Interviewer: The target is a helix-turn-helix protein from Kutzneria: MLSFQDKLNAAFDAVRPKGPEGPEYRNTEVAAALGELGVKVTASYIGMLRGGERDNPTVNVVQGLATFFDLDPVYFLTPTTPQAAEKVAGIHRDLMQLAEWRDKGVLAFALRAMLLEQDSGQLAEAAKVLLEQVMELRRTDREPGQP

The starting nanobody, numbered sequentially along its chain, is: QVQLVESGGGLVQAGGSLRLSCAASGRTFILYGMGWFRQAQGKEREFVATIGWNTGATYYTNSVKGRFTISRDDATNTVYLQMNSLKPEDTAIYYCAAGFGSFLDIFRSPEGVAYWGQGTQVTVSS

Predicted complex (target, then binder):
Amino acid sequence: MLSFQDKLNAAFDAVRPKGPEGPEYRNTEVAAALGELGVKVTASYIGMLRGGERDNPTVNVVQGLATFFDLDPVYFLTPTTPQAAEKVAGIHRDLMQLAEWRDKGVLAFALRAMLLEQDSGQLAEAAKVLLEQVMELRRTDREPGQP
Amino acid sequence: QVQLVESGGGLVQAGGSLRLSCAASGRTFILYGMGWFRQAQGKEREFVATIGWNTGATYYTNSVKGRFTISRDDATNTVYLQMNSLKPEDTAIYYCAAGFGSFLDIFRSPEGVAYWGQGTQVTVSS
């Protein structure tokens, strides 16, 4: 069963300020961004959510985190229906898939091929397909069972 | 080698409308938050609007809320800024911007921007 801690850390791991090969956001950066949205939290509180010492943030904090990470807020909620549970699991799988592809270097390879090799049509096309798959996983607000 | 190319600027009467476009060319499939900044003569570049690539969430500076609409077409990797009810104070060079991570990084500062377009002039006459 996915905890709030598991979900939040998956978001930090997948969404990074200097691109997928860069470092994660610092808790201070996320706290500051939420403050600009009118959601007052400390970096320490975010750290407690990530460490599991706190696991029941307010709706405003959930909405702020979801906005910051560009995720459906339902991801951070405890699902009460099978449909909601499948949507949460789907979003989590997408985040984990992005991290796996980063760890295997797929995204870095695709970016380098596209940015460095302008006349390598076949390699550039392969990189384009891989990037499209990554973008589709990130872009879609997929519900279970949708085509 | 991500290049951002703006278009749609021009001269328009106050109260009129313009639609700006920003096409990411060359390497169009990189995950970015995208948005618009503007710079009036003699002023610093200021944030206008941003849009998230995943949910399509949007955020606007207060002076354009209700008049400007940002949108995104991921099939063409193009971002639009529909500007309605234009005022002379909207006169500026409008820059497309793209950044990694959160789409709100563009809002926080120009330093969160990884790529800038060259800009397109919008002039609103009285």

Designer: All structures and outcomes here come from computation, not experiment.

Interviewer: Does I30L with G101Y give the target a stronger partner than the starting nanobody?

Designer: No, a far weaker one is predicted. Binder Ile30 in CDR1 has no steady contact, while Gly101 in CDR3 makes a backbone-to-backbone hydrogen bond with target Arg16. The mutant cannot be placed reliably. A tyrosine may not fit where the backbones meet, though this design doesn't separate the mutations. Both are dropped.

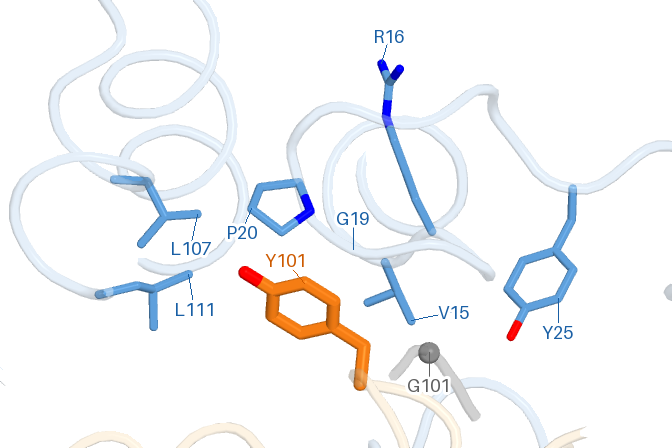
G101Y is shown near target Val15, Arg16 and Tyr25, with the old side chain gray, the new one orange and target residues blue. In every panel, a dashed line is a polar contact in that particular model; the discussion ignores those that don't recur across predictions.

Interviewer: Is the effect of R27A with L104D on affinity positive, negative or null?

Designer: Strongly negative in the model, so neither stays. Binder Arg27 in CDR1 has no stable partner, but Leu104 in CDR3 rests against Leu37 on a target helix. No convincing complex emerges, plausibly because aspartate brings a charge to a hydrophobic contact.

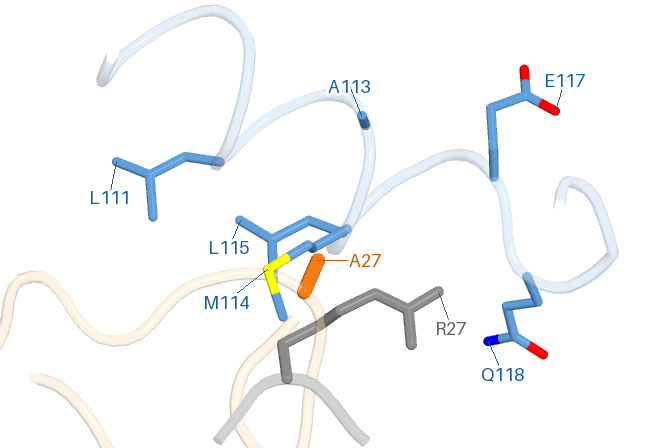
R27A is shown with target Met114, Leu115 and Glu117.

Interviewer: Would Y32R disrupt binding?

Designer: No, it enhances predicted binding, and this design becomes the parent for further mutations. Binder Tyr32 in CDR1 makes no lasting contact, whereas arginine lies against target Val15, perhaps using its long aliphatic stem. The nanobody also shifts, bringing its Phe29 onto target Leu98 and its Arg27 onto target Trp101, although near the like-charged target Arg138. The gain may owe something to this repositioning.

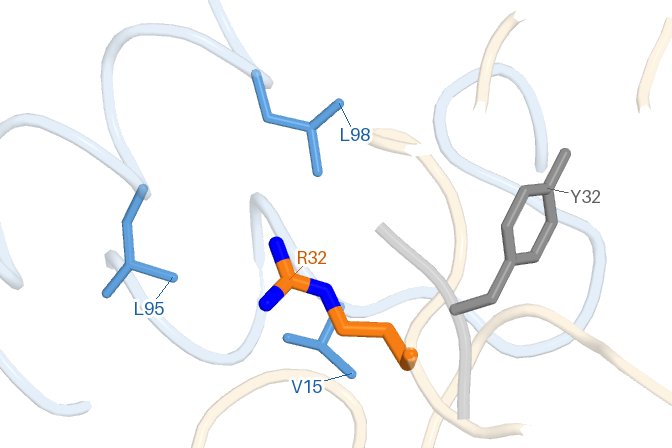
Y32R is shown with target Val15, Leu95 and Leu98.

Interviewer: In the model, does F103Y tighten or loosen the complex?

Designer: Neither; it is about unchanged, and the parent stays. Either ring at this CDR3 position leans on target Asp70, and the added hydroxyl finds no hydrogen bond.

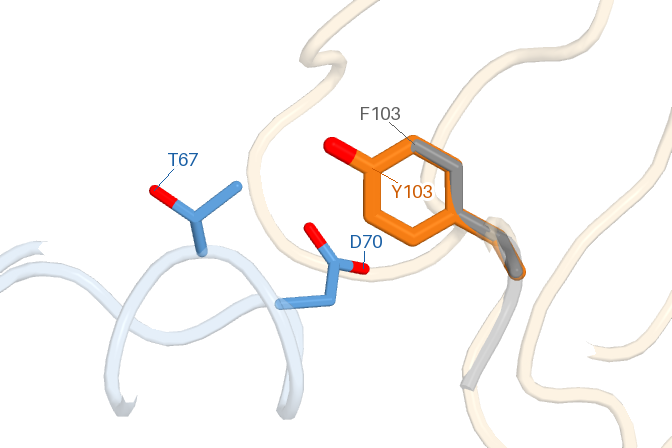
F103Y is shown with target Thr67 and Asp70.

Interviewer: Predict the consequence of F29Q with F103R for target engagement.

Designer: Probably weaker engagement, so both are dropped. Binder Arg103 gains a salt bridge to target Asp70, but binder Asn54 stops packing against that residue. In CDR1, Phe29 touches target Leu98, Trp101 and Arg142, while glutamine reaches only Glu143. The lost packing may outweigh the new charge pair.

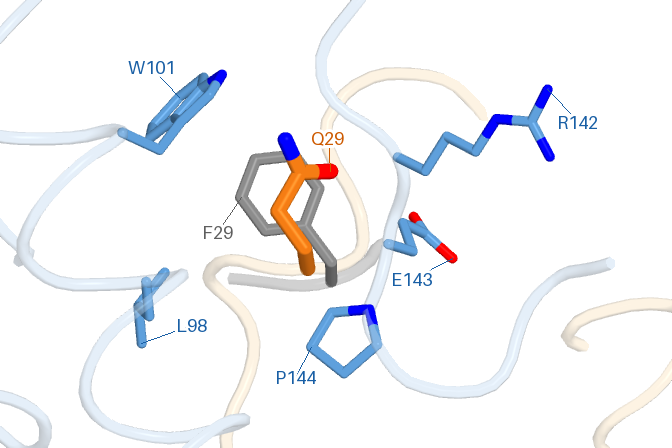
F29Q is shown with target Leu98, Trp101, Arg142 and Glu143.

Interviewer: Characterise the effect of W53R on binding.

Designer: Neutral: predicted binding is essentially unaltered, and the parent stands. This CDR2 residue hydrogen-bonds to target Asp70 through its backbone, which arginine does just as tryptophan does.

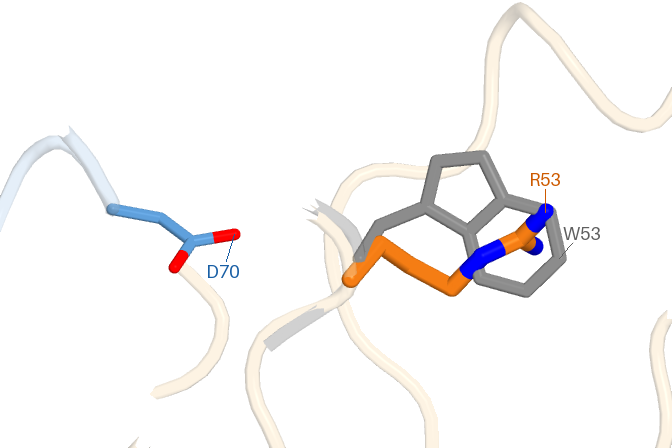
W53R is shown with target Asp70.

Interviewer: Does N54K with G101W make a stronger partner than the parent?

Designer: No, a much weaker one in the model, and neither is kept. In CDR2, Lys54 retains its backbone bond to target Asp70 but loses asparagine's bond to that residue's backbone. At binder position 101, tryptophan touches target Pro17 in place of glycine's bond to Arg16. Binder Ile30 and Phe100 also lose target Pro20 and Lys18, respectively. Bulk at 101 may pry this target loop away, though either mutation could contribute.

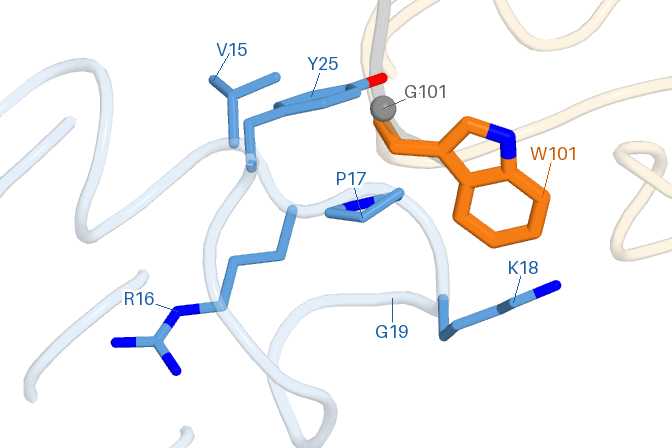
G101W is shown with target Arg16, Pro17 and Lys18.

Interviewer: Is I30L alone positive, negative or null for affinity?

Designer: Null, by prediction, so the parent remains. Both hydrophobic isomers sit against target Pro20 and Trp101. That points toward G101Y as the problem in the first design, although the parent differs.

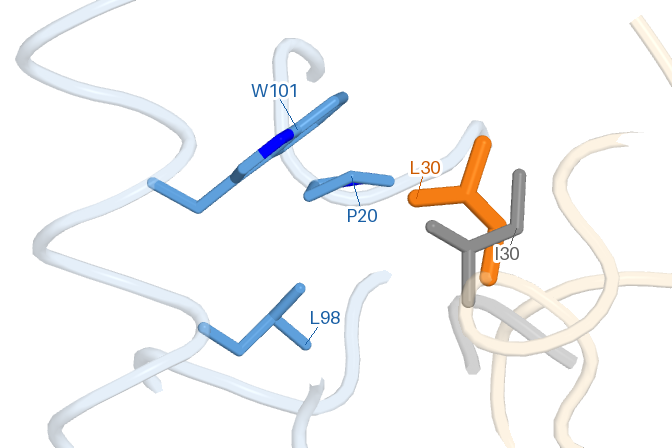
I30L is shown with target Pro20, Leu98 and Trp101.

Interviewer: Would W53R with F100P disrupt binding?

Designer: No, modelled binding improves, and both enter the parent. Binder Arg53 keeps the backbone bond to target Asp70, and Pro100 in CDR3 covers target Lys18 and Gly19 as phenylalanine does. Binder Leu104 gains packing with target Phe68, and binder Arg108 with target Glu36. Since W53R alone is neutral, F100P is the likelier cause, perhaps because proline holds the loop in a suitable shape.

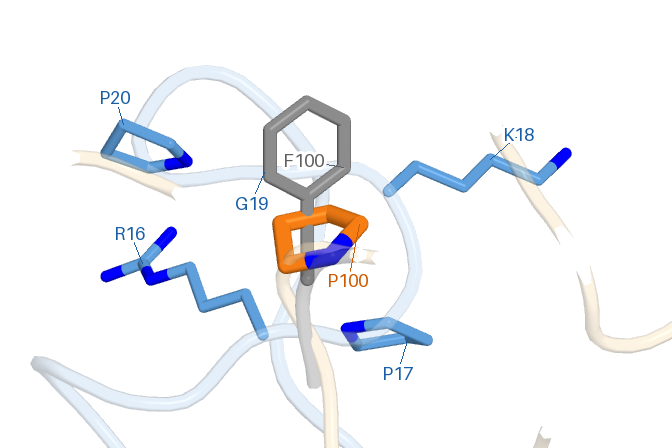
F100P is shown with target Lys18, Gly19 and Pro20.

Interviewer: On this parent, does I30L tighten or loosen the modelled complex?

Designer: Neither, and it isn't adopted. Binder Leu30 keeps target Pro20 and adds Leu111, while binder Leu104 picks up target Thr67. These extra contacts bring no evident benefit.

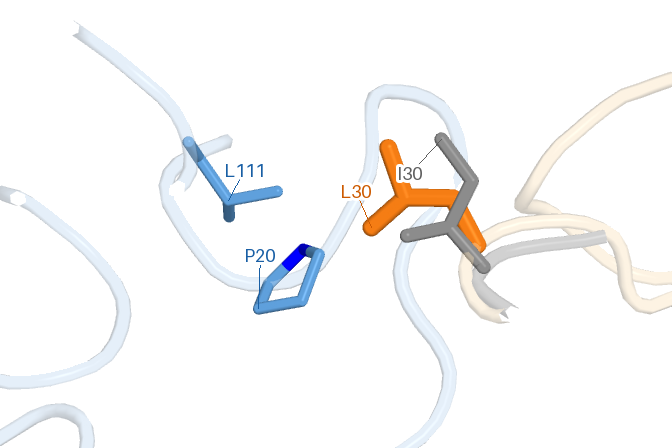
I30L is shown with target Pro20 and Leu111.

Interviewer: What do you predict for engagement with G26S and R27W?

Designer: Probably far weaker engagement, so both are discarded. In the parent's CDR1, Gly26 has no steady contact, but Arg27 now forms a salt bridge with target Glu21 and lies against target Trp101. The mutant has no dependable binding position. Tryptophan cannot replace the charge, and serine may restrict a bend that glycine allows.

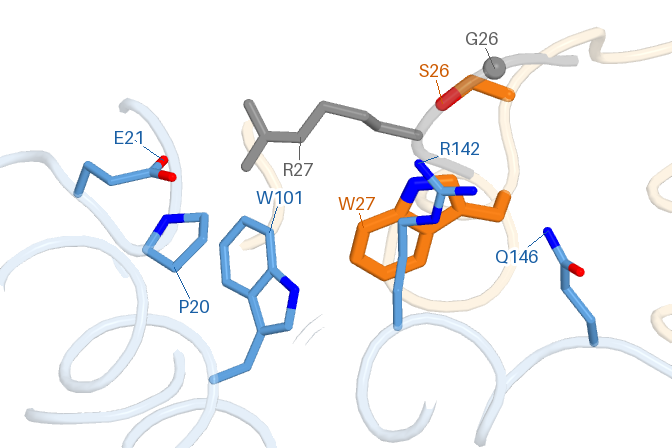
G26S and R27W are shown with target Pro20, Glu21 and Trp101.

Interviewer: Characterise the effect of F103V with L104F.

Designer: Neutral: computed binding holds about level, and the parent stays. Binder Phe103 contacts target Thr67 and Asp70, whereas valine only grazes Thr67 and Phe68. Binder Phe104 keeps leucine's contacts with target Leu37 and Phe68 and adds Ala33 and Thr67. The larger residue may compensate for its smaller neighbour.

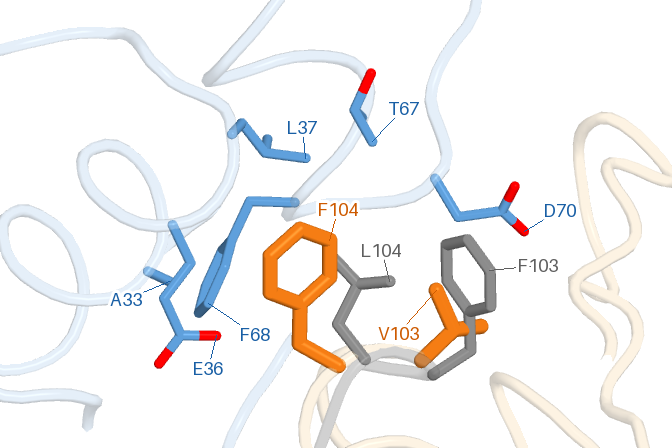
F103V and L104F are shown with target Ala33, Leu37, Thr67 and Phe68.

Interviewer: Does F29M with R32W give the target a stronger partner?

Designer: No, a weaker one is expected, and neither is retained. Binder Met29 merely brushes target Leu98, Leu116 and Glu117, where phenylalanine packs against Leu98 and Trp101. Binder Trp32 loses arginine's contact with target Val15. The nanobody shifts, its Ile30 leaving target Pro20, and new contacts, including binder Arg27 with target Met114 and Glu117, apparently don't compensate.

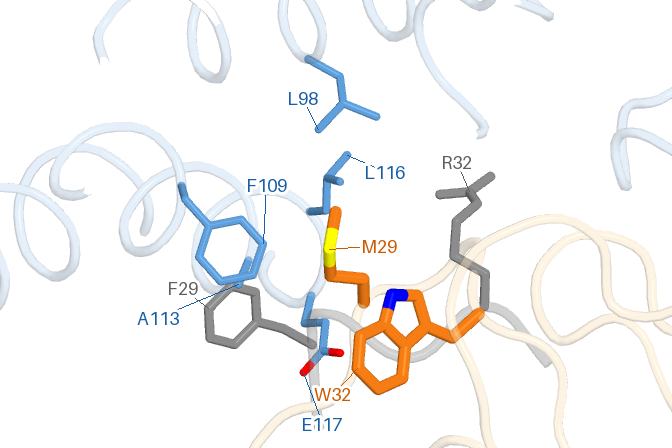
F29M and R32W are shown with target Leu98, Leu116 and Glu117.

Interviewer: Is R32W with P100S positive, negative or null for affinity?

Designer: Negative, as predicted, so the parent stands. Here binder Trp32 keeps target Val15, adds Leu95 and Leu98, and hydrogen-bonds to the backbone of target Phe69. Binder Ser100 gives up packing with target Lys18 but bonds to the backbones of Arg16 and Gly19. The contacts don't explain the decline; losing proline's rigidity might.

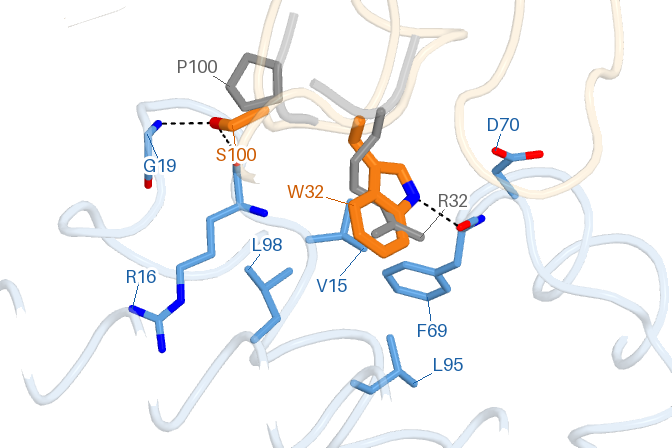
R32W and P100S are shown with target Val15, Arg16, Gly19 and Phe69.

Interviewer: Would F107Y with G112L disrupt binding?

Designer: No, predicted binding is enhanced, and both carry forward. Neither original CDR3 residue has a steady contact. Now Tyr107 skims target Glu36, and Leu112 lies against target Lys18, whose hydrocarbon stem can suit a leucine. The nanobody shifts: its Arg108 gains target Ala33, its Phe29 leaves target Leu98 and Trp101, and its Gly101 loses the bond to target Arg16. Neither mutation can be credited alone.

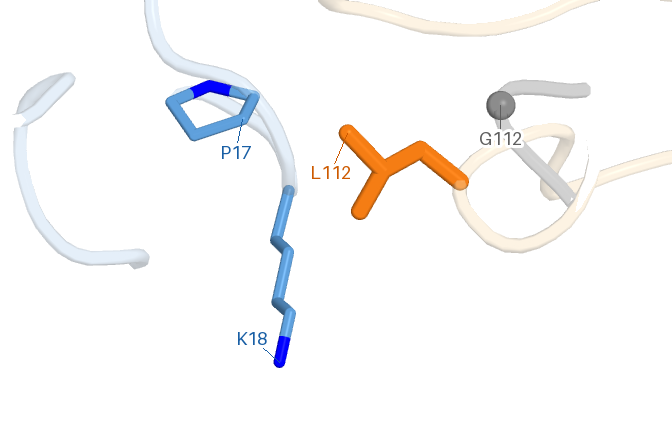
G112L is shown with target Pro17 and Lys18.

Interviewer: Does S102I tighten or loosen the modelled complex?

Designer: It loosens it greatly, so serine stays. Ser102 in CDR3 bonds through its backbone to target Tyr25, and nestles against target Phe68 while hydrogen-bonding to that residue's backbone. With isoleucine, no reliable arrangement appears. The site probably needs a small side chain with a hydroxyl.

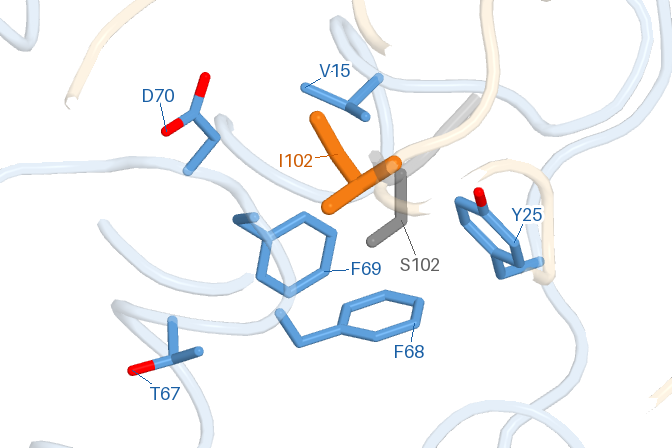
S102I is shown with target Tyr25, Phe68 and Phe69.

Interviewer: Which design is best overall?

Designer: The one carrying Y32R, W53R, F100P, F107Y and G112L, with a confidently modelled interface and far better predicted binding than the start: QVQLVESGGGLVQAGGSLRLSCAASGRTFILRGMGWFRQAQGKEREFVATIGRNTGATYYTNSVKGRFTISRDDATNTVYLQMNSLKPEDTAIYYCAAGPGSFLDIYRSPELVAYWGQGTQVTVSS

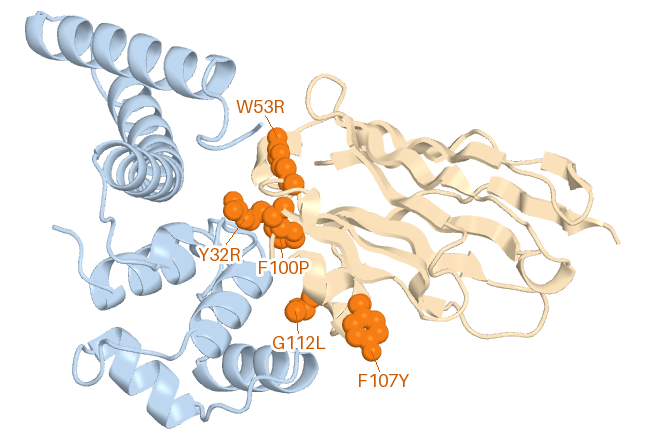
The whole complex shows the target in pale blue and the binder in pale orange, with side chains that differ from the start as orange spheres.

Interviewer: What does this target want from a binder?

Designer: The predictions favor hydrogen bonds to target Asp70 from binder Asn54, Thr55 and the backbone at 53, and to target Tyr25 from binder Ser102 and Asp105. They favor hydrophobic residues at binder 103 and 104 against target Thr67, Phe68 and Leu37, with some freedom in size. Binder Arg27 and Arg108 supply positive charges for target Glu21 and Glu36. Along the target loop from Val15 to Pro20, the favored binder residues are arginine at 32, proline at 100 and aliphatic side chains at 30 and 112, the last tested only alongside Tyr107.

The clearest thing to avoid is isoleucine at binder 102. On the less certain evidence of paired mutations, the predictions also discourage large aromatics at 101, aspartate at 104, lysine at 54, tryptophan at 27 or 32, and replacing Phe29. Added contacts alone do not ensure better predicted binding.